# Tuning a nanobody against a VirD4-like protein

A tyrosine on a loop stood out in a binding site otherwise built mostly from helices. It belonged to the target, the type IV secretory pathway VirD4 components-like protein of Mycobacteroides abscessus, and the binder facing it was a 116-residue nanobody. Every structure and binding effect described here was computed, not measured.

Target sequence: MTSETPDITAGITDLQSAFSVADTLLSNMTGHDRDDSSYWKAIATIPLAGLLYAVSPAGTGAGIAEARRIAGDREDTAGWLAAADTCNQPLLADALRKLIEYNPRQRASVQLIIQSALQ

Starting nanobody: QLQLVESGGGLVQAGGSLRLSCTASGSTILMGWFRQGPGKEREFVAVILWISGGTYYVDSVKGRFTISRDNAKNTLYLQMNSLKSEDTAVYYCAAETAEELYTFYWGKGTRVTVSS

The two are predicted to dock like this:
């Protein structure tokens, strides 16, 4: 039996656990602790929680690798909308859909934070 | 329409402490503090996520300021310790609701002046 680190999304079962994992990932980010990056981290928490929930066992079960794939393609909204469609938490599903409708500059700032938090 | 009412601002000597309060008229998913010093842009100070209790701070206030909440009263607090003249600013309460994601509601602000 191979011992491996569990997928960080494995413990996500509800809103609180999704936000807690998102908070952890955002808190562990290095490099850019500037005032405006902290603002974008706070804004990014909700859609990051939504993405993590969507790929968790509460969603598709595909795990954090799928979240990274979705976050890595800022031009392709299909992955984000598919994540919203599989999310059975209305707040989180709405956050994922509304992120796509956000002002393009602000959306790019949020997506960069999410991408960085996911590594 | 969400209403945010701040209180607790005032004049304090450097090294002193002050506690700001902000009461929301309804449910929020995120509340926080921003500040605007003389001749500067409004900057993020601290935020707390209502669902998880997670907190985020700008680096310049870490270890000196503590954001907290009282869920029963829909009230946000900012405990400010070891105040410096650089902390002089108008402090604004901000909140986000589930109904209006990605849009902040703002209070009118409360002035904090830190004298040497």
């Amino acid at each position: 039996m191979t011992s491996e680190t569990p997928d960080i999304t494995a413990g996500i079962t509800d809103l609180q656990s999704a936000f807690s994992v998102a908070d952890t990932l955002l808190s562990n980010m290095t490099g850019h602790d500037r005032d405006d990056s902290s603002y974008w981290k706070a804004i990014a928490t909700i859609p990051l929680a939504g993405l993590l929930y969507a790929v968790s066992p509460a969603g598709t079960g595909a795990g954090i690798a799928e979240a990274r794939r979705i976050a890595g393609d800022r031009e392709d909204t299909a992955g984000w909308l598919a994540a919203a469609d599989t999310c059975n938490q209305p707040l989180l599903a709405d956050a994922l859909r509304k992120l796509i409708e956000y002002n393009p500059r602000q959306r790019a700032s949020v997506q960069l934070i999410i991408q960085s938090a996911l590594q | 329409q969400l209403q945010l009412v701040e209180s607790g601002g005032g004049l304090v000597q450097a090294g002193g402490s002050l506690r700001l309060s902000c009461t929301a008229s309804g449910s929020t998913i995120l509340m926080g503090w921003f500040r605007q010093g003389p001749g500067k842009e409004r900057e993020f100070v601290a935020v707390i996520l209502w669902i998880s209790g997670g907190t985020y701070y700008v680096d310049s206030v870490k270890g000196r300021f503590t954001i907290s909440r009282d869920n029963a009263k829909n009230t946000l607090y900012l405990q400010m310790n070891s105040l410096k003249s650089e902390d002089t600013a108008v402090y604004y309460c901000a909140a986000e609701t589930a109904e209006e994601l990605y849009t902040f509601y703002w209070g009118k602000g409360t002035r904090v002046t830190v004298s040497s």

Numbering ran sequentially along each chain, without an antibody scheme, and both chains happened to have a Y102. At the start, binder L49, I51 and S52 gathered around target F19, while binder F34, F44 and F104 lay against target Y39. Binder L101 and Y102 met the helix bearing target A95 and K98. Each variant was made from, and compared with, the current lead, initially this starting nanobody.

## Y102→L

With Y102→L applied, predicted binding was greatly reduced. The binder's tyrosine had nestled among target I43, P47, K98, L99 and Y102 and hydrogen-bonded to the backbone of A95. Leucine offered neither the ring nor the hydroxyl, a plausible reason for the loss, although the variant could not be placed reliably on the target.

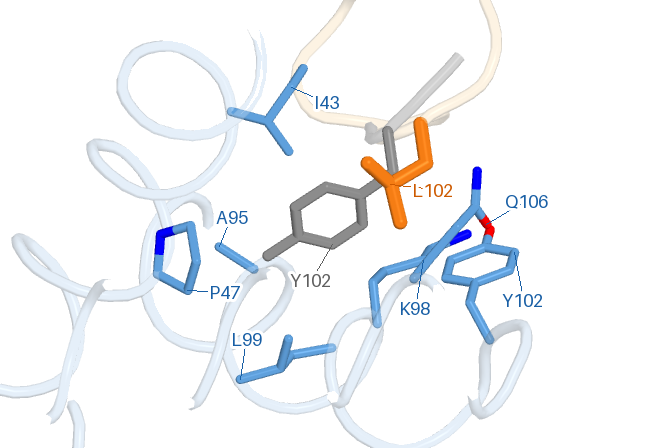
Binder Y102→L, old side chain gray and new orange, with target residues including I43, P47, A95 and Y102 in blue. Only one of the repeated predictions is pictured each time, with dashes for its possible hydrogen bonds; only those that persist from model to model count as bonds in the text.

## L49→H/E100→N/L101→P

Here L49→H/E100→N/L101→P was examined, and it diminished modelled binding. Binder L49 had rested on target F19 and T45, and L101 on target L91, D94, A95 and K98, whereas E100 had no consistent partner. No trustworthy arrangement emerged for the variant. Proline may have removed hydrophobic contact and bent the loop, but no single change could be blamed.

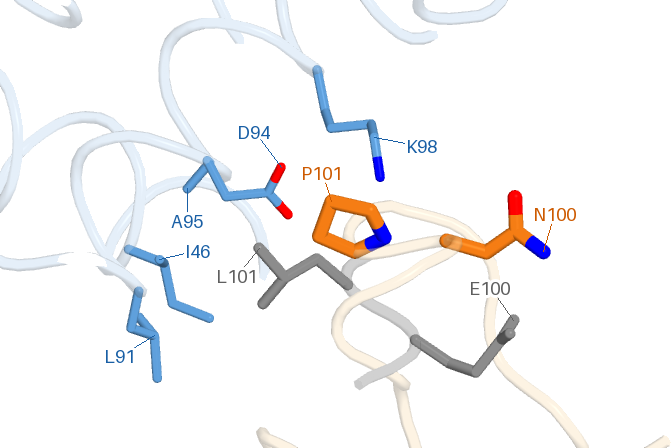
Binder L101→P and E100→N, with target I46, L91, D94, A95 and K98.

## E99→K

Benchmarked against the current lead, the E99→K variant ranked about equally for predicted binding and was not kept. Glutamate and lysine both only grazed target K98. Since reversing the charge made little difference, a salt bridge there seemed unlikely to matter.

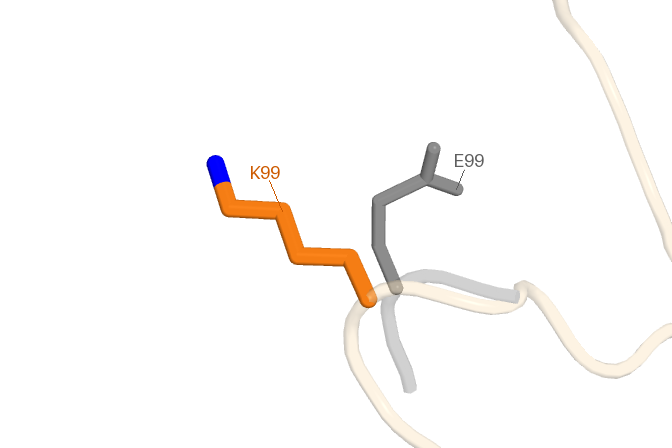
Binder E99→K, with no target residue close enough to be drawn.

## L49→N/G54→A/A98→V

For the L49→N/G54→A/A98→V variant, expected affinity rose, and it became the current lead. Binder N49 only brushed target F19 and T45, where leucine had packed. Binder A54 and V98, however, turned glancing contacts into packing against target D23 and L91, respectively. Elsewhere, binder L30 gained target I46 and binder Y56 lost target L26. Valine against leucine was a sensible hydrophobic pairing, but this variant could not apportion the credit.

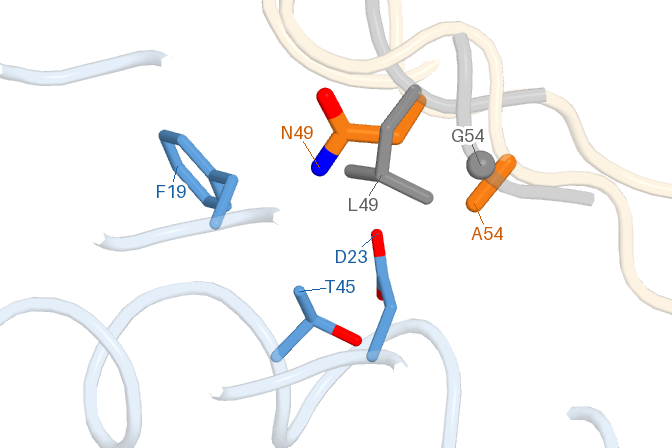
Binder L49→N and G54→A, with target F19, D23 and T45.

## A54→G

The modelled grip of the A54→G variant tightened, making it the current lead, with N49 and V98 retained. Restoring glycine left only a faint contact with target D23, so alanine's extra packing had apparently been a cost. Its methyl group may have crowded the aspartate, or the loop may have preferred glycine's flexibility. The previous gain thus probably came from L49→N, A98→V or both.

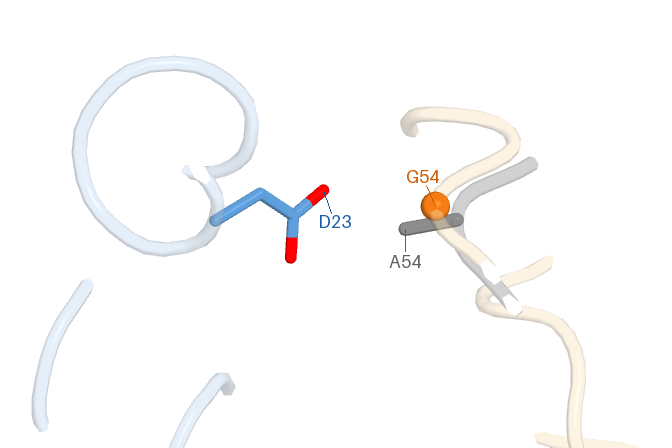
Binder A54→G beside target D23.

## F104→N

The computation for F104→N gave essentially unaltered binding, and the change was not adopted. Phenylalanine had lain against target Y39 and I43, while asparagine hydrogen-bonded to Y39 instead. The polar contact may have offset the lost packing, or the position may have contributed little either way.

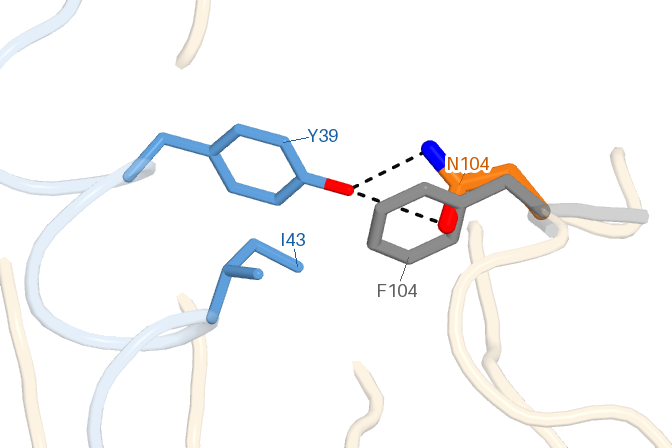
Binder F104→N, with target Y39 and I43.

## L101→K

With L101→K applied, predicted binding dropped sharply. In the current lead, this leucine touched target I46, L91, D94 and A95, but lysine found no lasting contact, even with acidic D94. Binder Y102 also lost its packing against target P47 and its hydrogen bond to the A95 backbone. A charge seemed poorly suited to this largely nonpolar patch, and leucine may also have helped seat its neighbour.

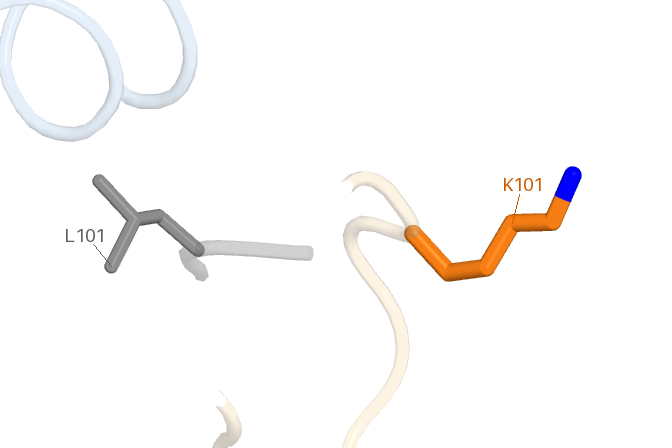
Binder L101→K, with the old binder laid onto the new pose and no target residue near enough to be drawn.

## E99→Q

Next E99→Q was examined, and modelled binding was largely unaffected. Neutral glutamine skimmed target K98 just as glutamate had. Negative, positive and neutral side chains had now performed alike, suggesting a peripheral position, and the current lead kept E99.

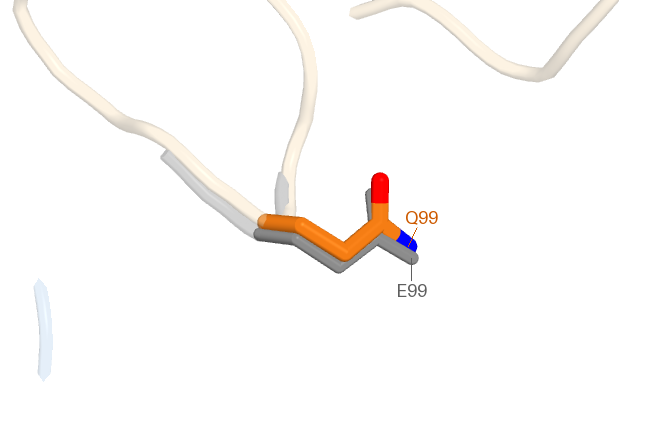
Binder E99→Q, with no target residue within drawing distance.

## S52→T

Set against the current lead, the S52→T variant ranked lower for predicted binding. Both side chains pressed against target F19 and hydrogen-bonded to target D23, so the contacts did not explain the result. Threonine's added methyl group may have been awkward to accommodate, and serine stayed.

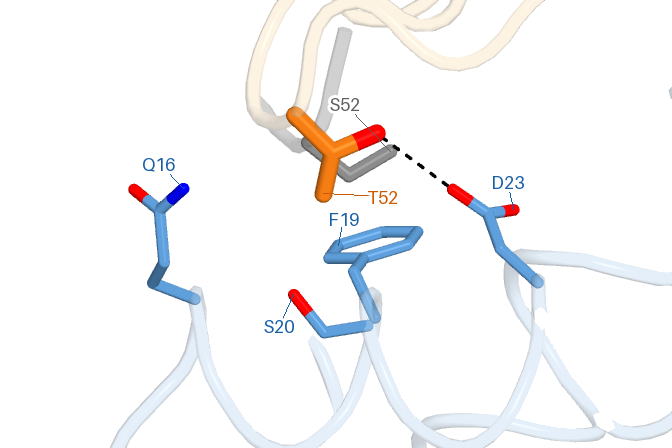
Binder S52→T, with target Q16, F19, S20 and D23.

## E96→M

For the E96→M variant, computed affinity rose, and it became the current lead. Glutamate had scarcely reached target I43 and I46, whereas methionine settled against I46. Binder Y102 also gained contact with that isoleucine, although binder V47 drew away from target A42. Replacing a charge with a flexible, nonpolar side chain probably suited this greasy stretch of helix, since a carboxylate pays heavily for being shielded from water.

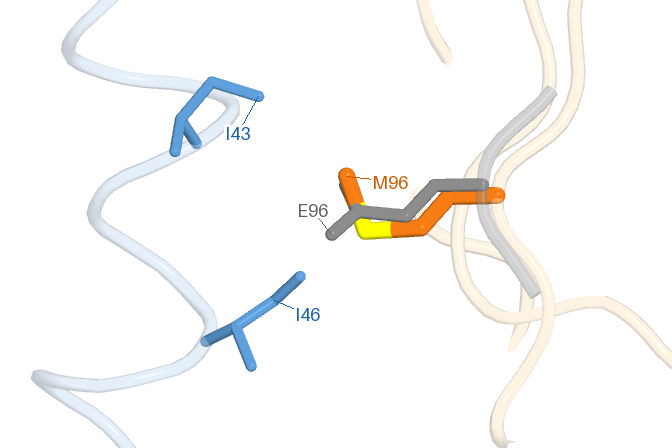
Binder E96→M, with target I43 and I46.

## V47→D/N49→V/I51→N

The predicted grip of the V47→D/N49→V/I51→N variant loosened greatly. Binder V47 had been in marginal contact with target A42, N49 had by now come to rest on target F19, and I51 had covered target L15, Q16 and F19. The variant had no dependable placement. Losing the isoleucine's hydrophobic surface or adding a charge at the interface could each have hurt, but the effects were inseparable.

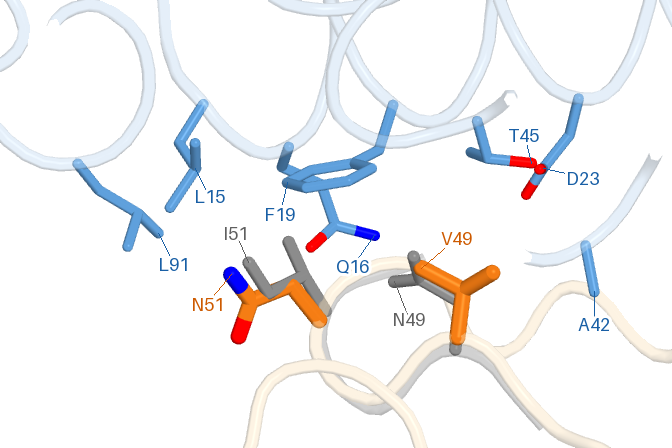
Binder I51→N and N49→V, with target residues including L15, Q16, F19 and T45.

## L30→N/Y56→M/Y102→W

Much weaker binding was computed for L30→N/Y56→M/Y102→W. Binder position 30 traded packing against target I46 for a hydrogen bond to the A42 backbone. Binder Y56 had hydrogen-bonded to target D23 and lain against L26, K41, A42 and T45, while methionine merely brushed target L26 and S27.

Binder W102 kept target I43 and Y102 and reached W40, L99, Q106 and V110, but gave up the tyrosine's other contacts, including the hydrogen bond to A95. Binder M96 and L101 gained contacts, while F44, Y57 and V58 lost some. The interface appeared to have shifted, with the new contacts failing to repay those lost.

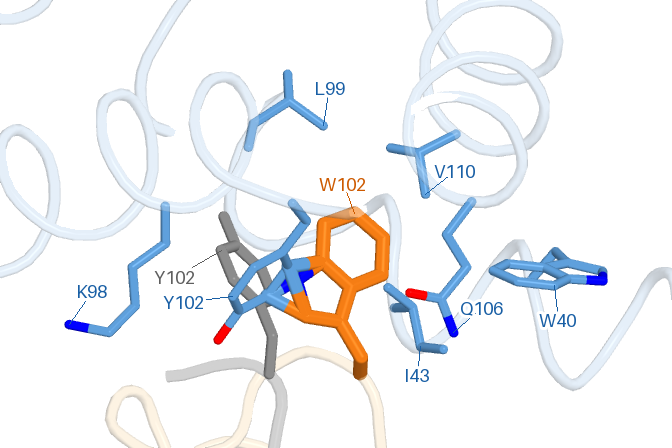
Binder Y102→W, with target residues including W40, I43, Y102, Q106 and V110.

## Y56→I/L101→R/Y102→E

With Y56→I/L101→R/Y102→E applied, expected binding was greatly reduced, and no convincing complex emerged. The changes removed the binder tyrosines that hydrogen-bonded to target D23 and A95, along with the leucine lying on target L91, D94 and A95. Placing charges against mostly nonpolar surface was a likely cost, in keeping with L101→K, though each change's share was unknown.

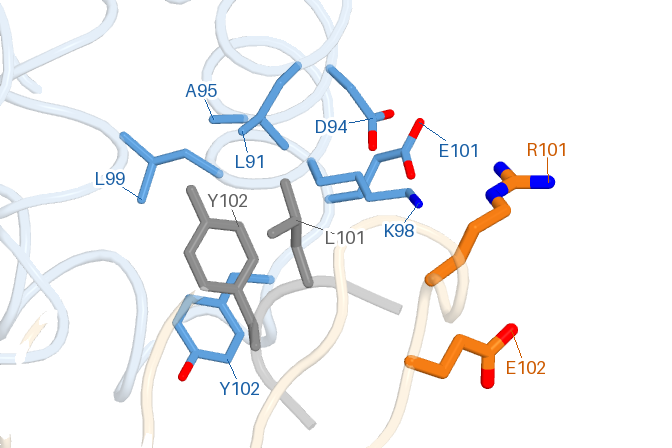
Binder Y102→E and L101→R, laid onto the earlier design's pose, with target residues including L91, D94, A95 and K98.

## I29→V

When I29→V was examined, predicted binding was about the same. Valine preserved the contacts with target F19 and I46, and binder L101 picked up target I46. The smaller side chain apparently sufficed, but the current lead kept isoleucine.

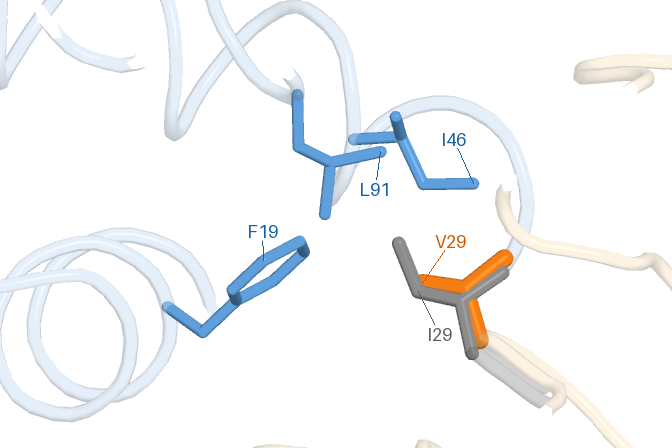
Binder I29→V, with target F19, I46 and L91.

## L30→W/L101→Y/Y102→W

Compared with the current lead, the L30→W/L101→Y/Y102→W variant ranked far lower for modelled binding. Binder position 30 moved from target I46 to A42, I43 and T45. Binder Y101 kept target A95 but exchanged L91 and D94 for I46 and K98. Binder W102 still lay among target I43, P47, K98 and Y102, yet lacked the hydrogen bond to A95.

Farther off, binder V47 regained target A42, while binder I29, I51 and Y56 lost target F19, Q16 and T45, respectively. Together, the larger rings may have pushed the surfaces out of register.

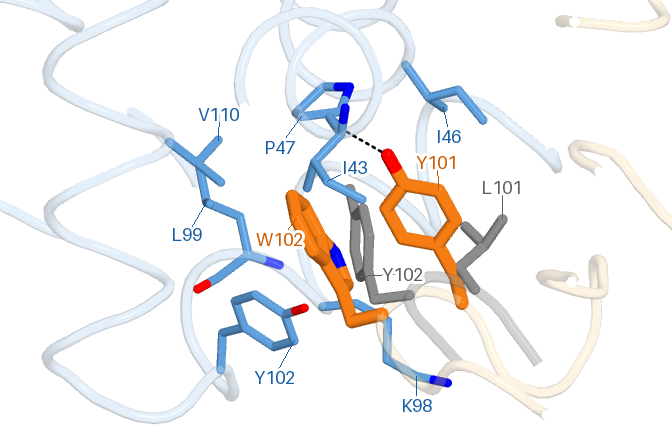
Binder Y102→W and L101→Y, with target residues including I43, I46, P47 and K98.

## I29→M

For the I29→M variant, computed affinity stayed roughly level, so the change was not carried forward. Methionine retained target F19 and I46 and extended to L91, while binder V58 lost target D35. The longer reach brought no evident net benefit.

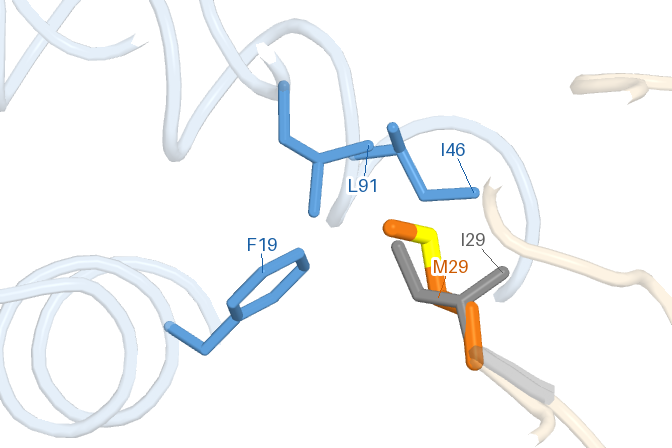
Binder I29→M, with target F19, I46 and L91.

## I29→L

The predicted grip of the I29→L variant neither tightened nor loosened appreciably. Leucine spanned target F19 and I46 as isoleucine had. The position seemed indifferent to shape among the nonpolar side chains tried, and I29 stayed.

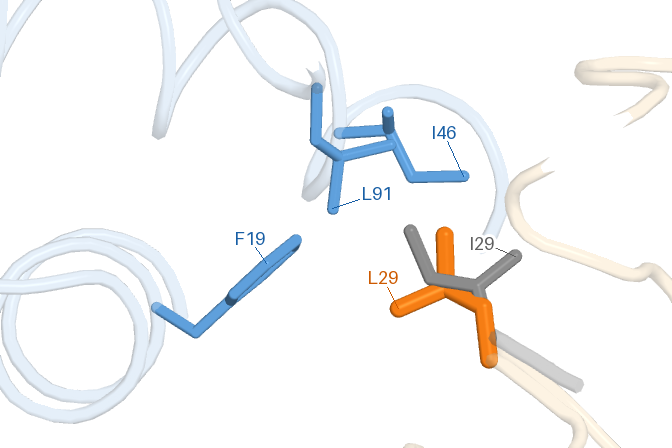
Binder I29→L, with target F19, I46 and L91.

## V98→E

For V98→E, computed binding was essentially unaltered, and valine was retained. Glutamate still leaned on target L91, although binder I29 lost target F19. Its methylene groups may have supplied the packing while the charge stayed in water, which suggested that this contact did not require a wholly hydrophobic residue.

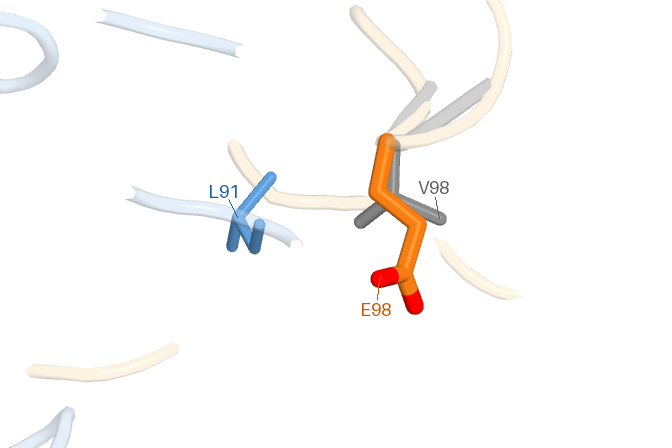
Binder V98→E beside target L91.

## The resulting design: L49→N/E96→M/A98→V

The best design overall was the lead established by E96→M. It differed from the start by L49→N/E96→M/A98→V, was predicted to bind far better, and had a confidently modelled interface.

Final nanobody: QLQLVESGGGLVQAGGSLRLSCTASGSTILMGWFRQGPGKEREFVAVINWISGGTYYVDSVKGRFTISRDNAKNTLYLQMNSLKSEDTAVYYCAAMTVEELYTFYWGKGTRVTVSS

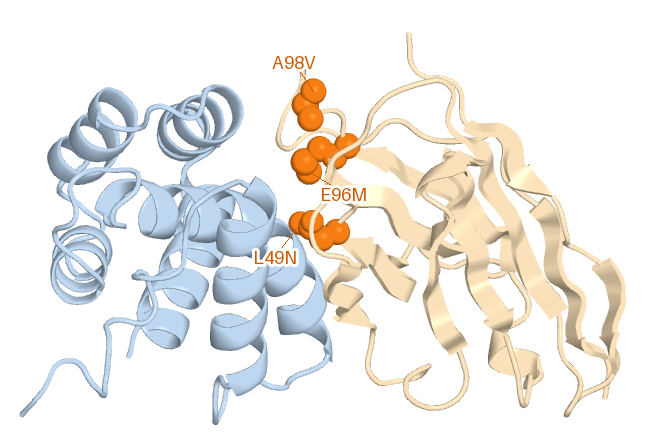
The whole final complex, target pale blue and binder pale orange, with side chains that differ from the start as orange spheres.

## What this target wanted from a binder

The predictions favored leucine at binder position 101, against target L91 and A95, and tyrosine at 102, lying among target I43, I46, P47 and Y102 and hydrogen-bonding to the A95 backbone. Single changes at either position were very costly. They also favored methionine over glutamate at binder 96, beside target I46, and small residues near target D23: serine at binder 52 and glycine at 54.

Binder I51 on target F19 and binder Y56 on target D23 looked worth preserving, although they were only changed in combination. The separate contribution of binder N49 likewise remained unresolved. There was more freedom at binder 29, among nonpolar side chains, and at 98, 99 and 104, which tolerated the polar replacements tried.

The predictions argued against a charge at binder 101, against losing the tyrosine at 102, and against enlarging 30, 101 and 102 together. Overall, they favored nonpolar cover of fitting size over the target's helices, with the hydrogen bonds to target D23 and A95 left intact.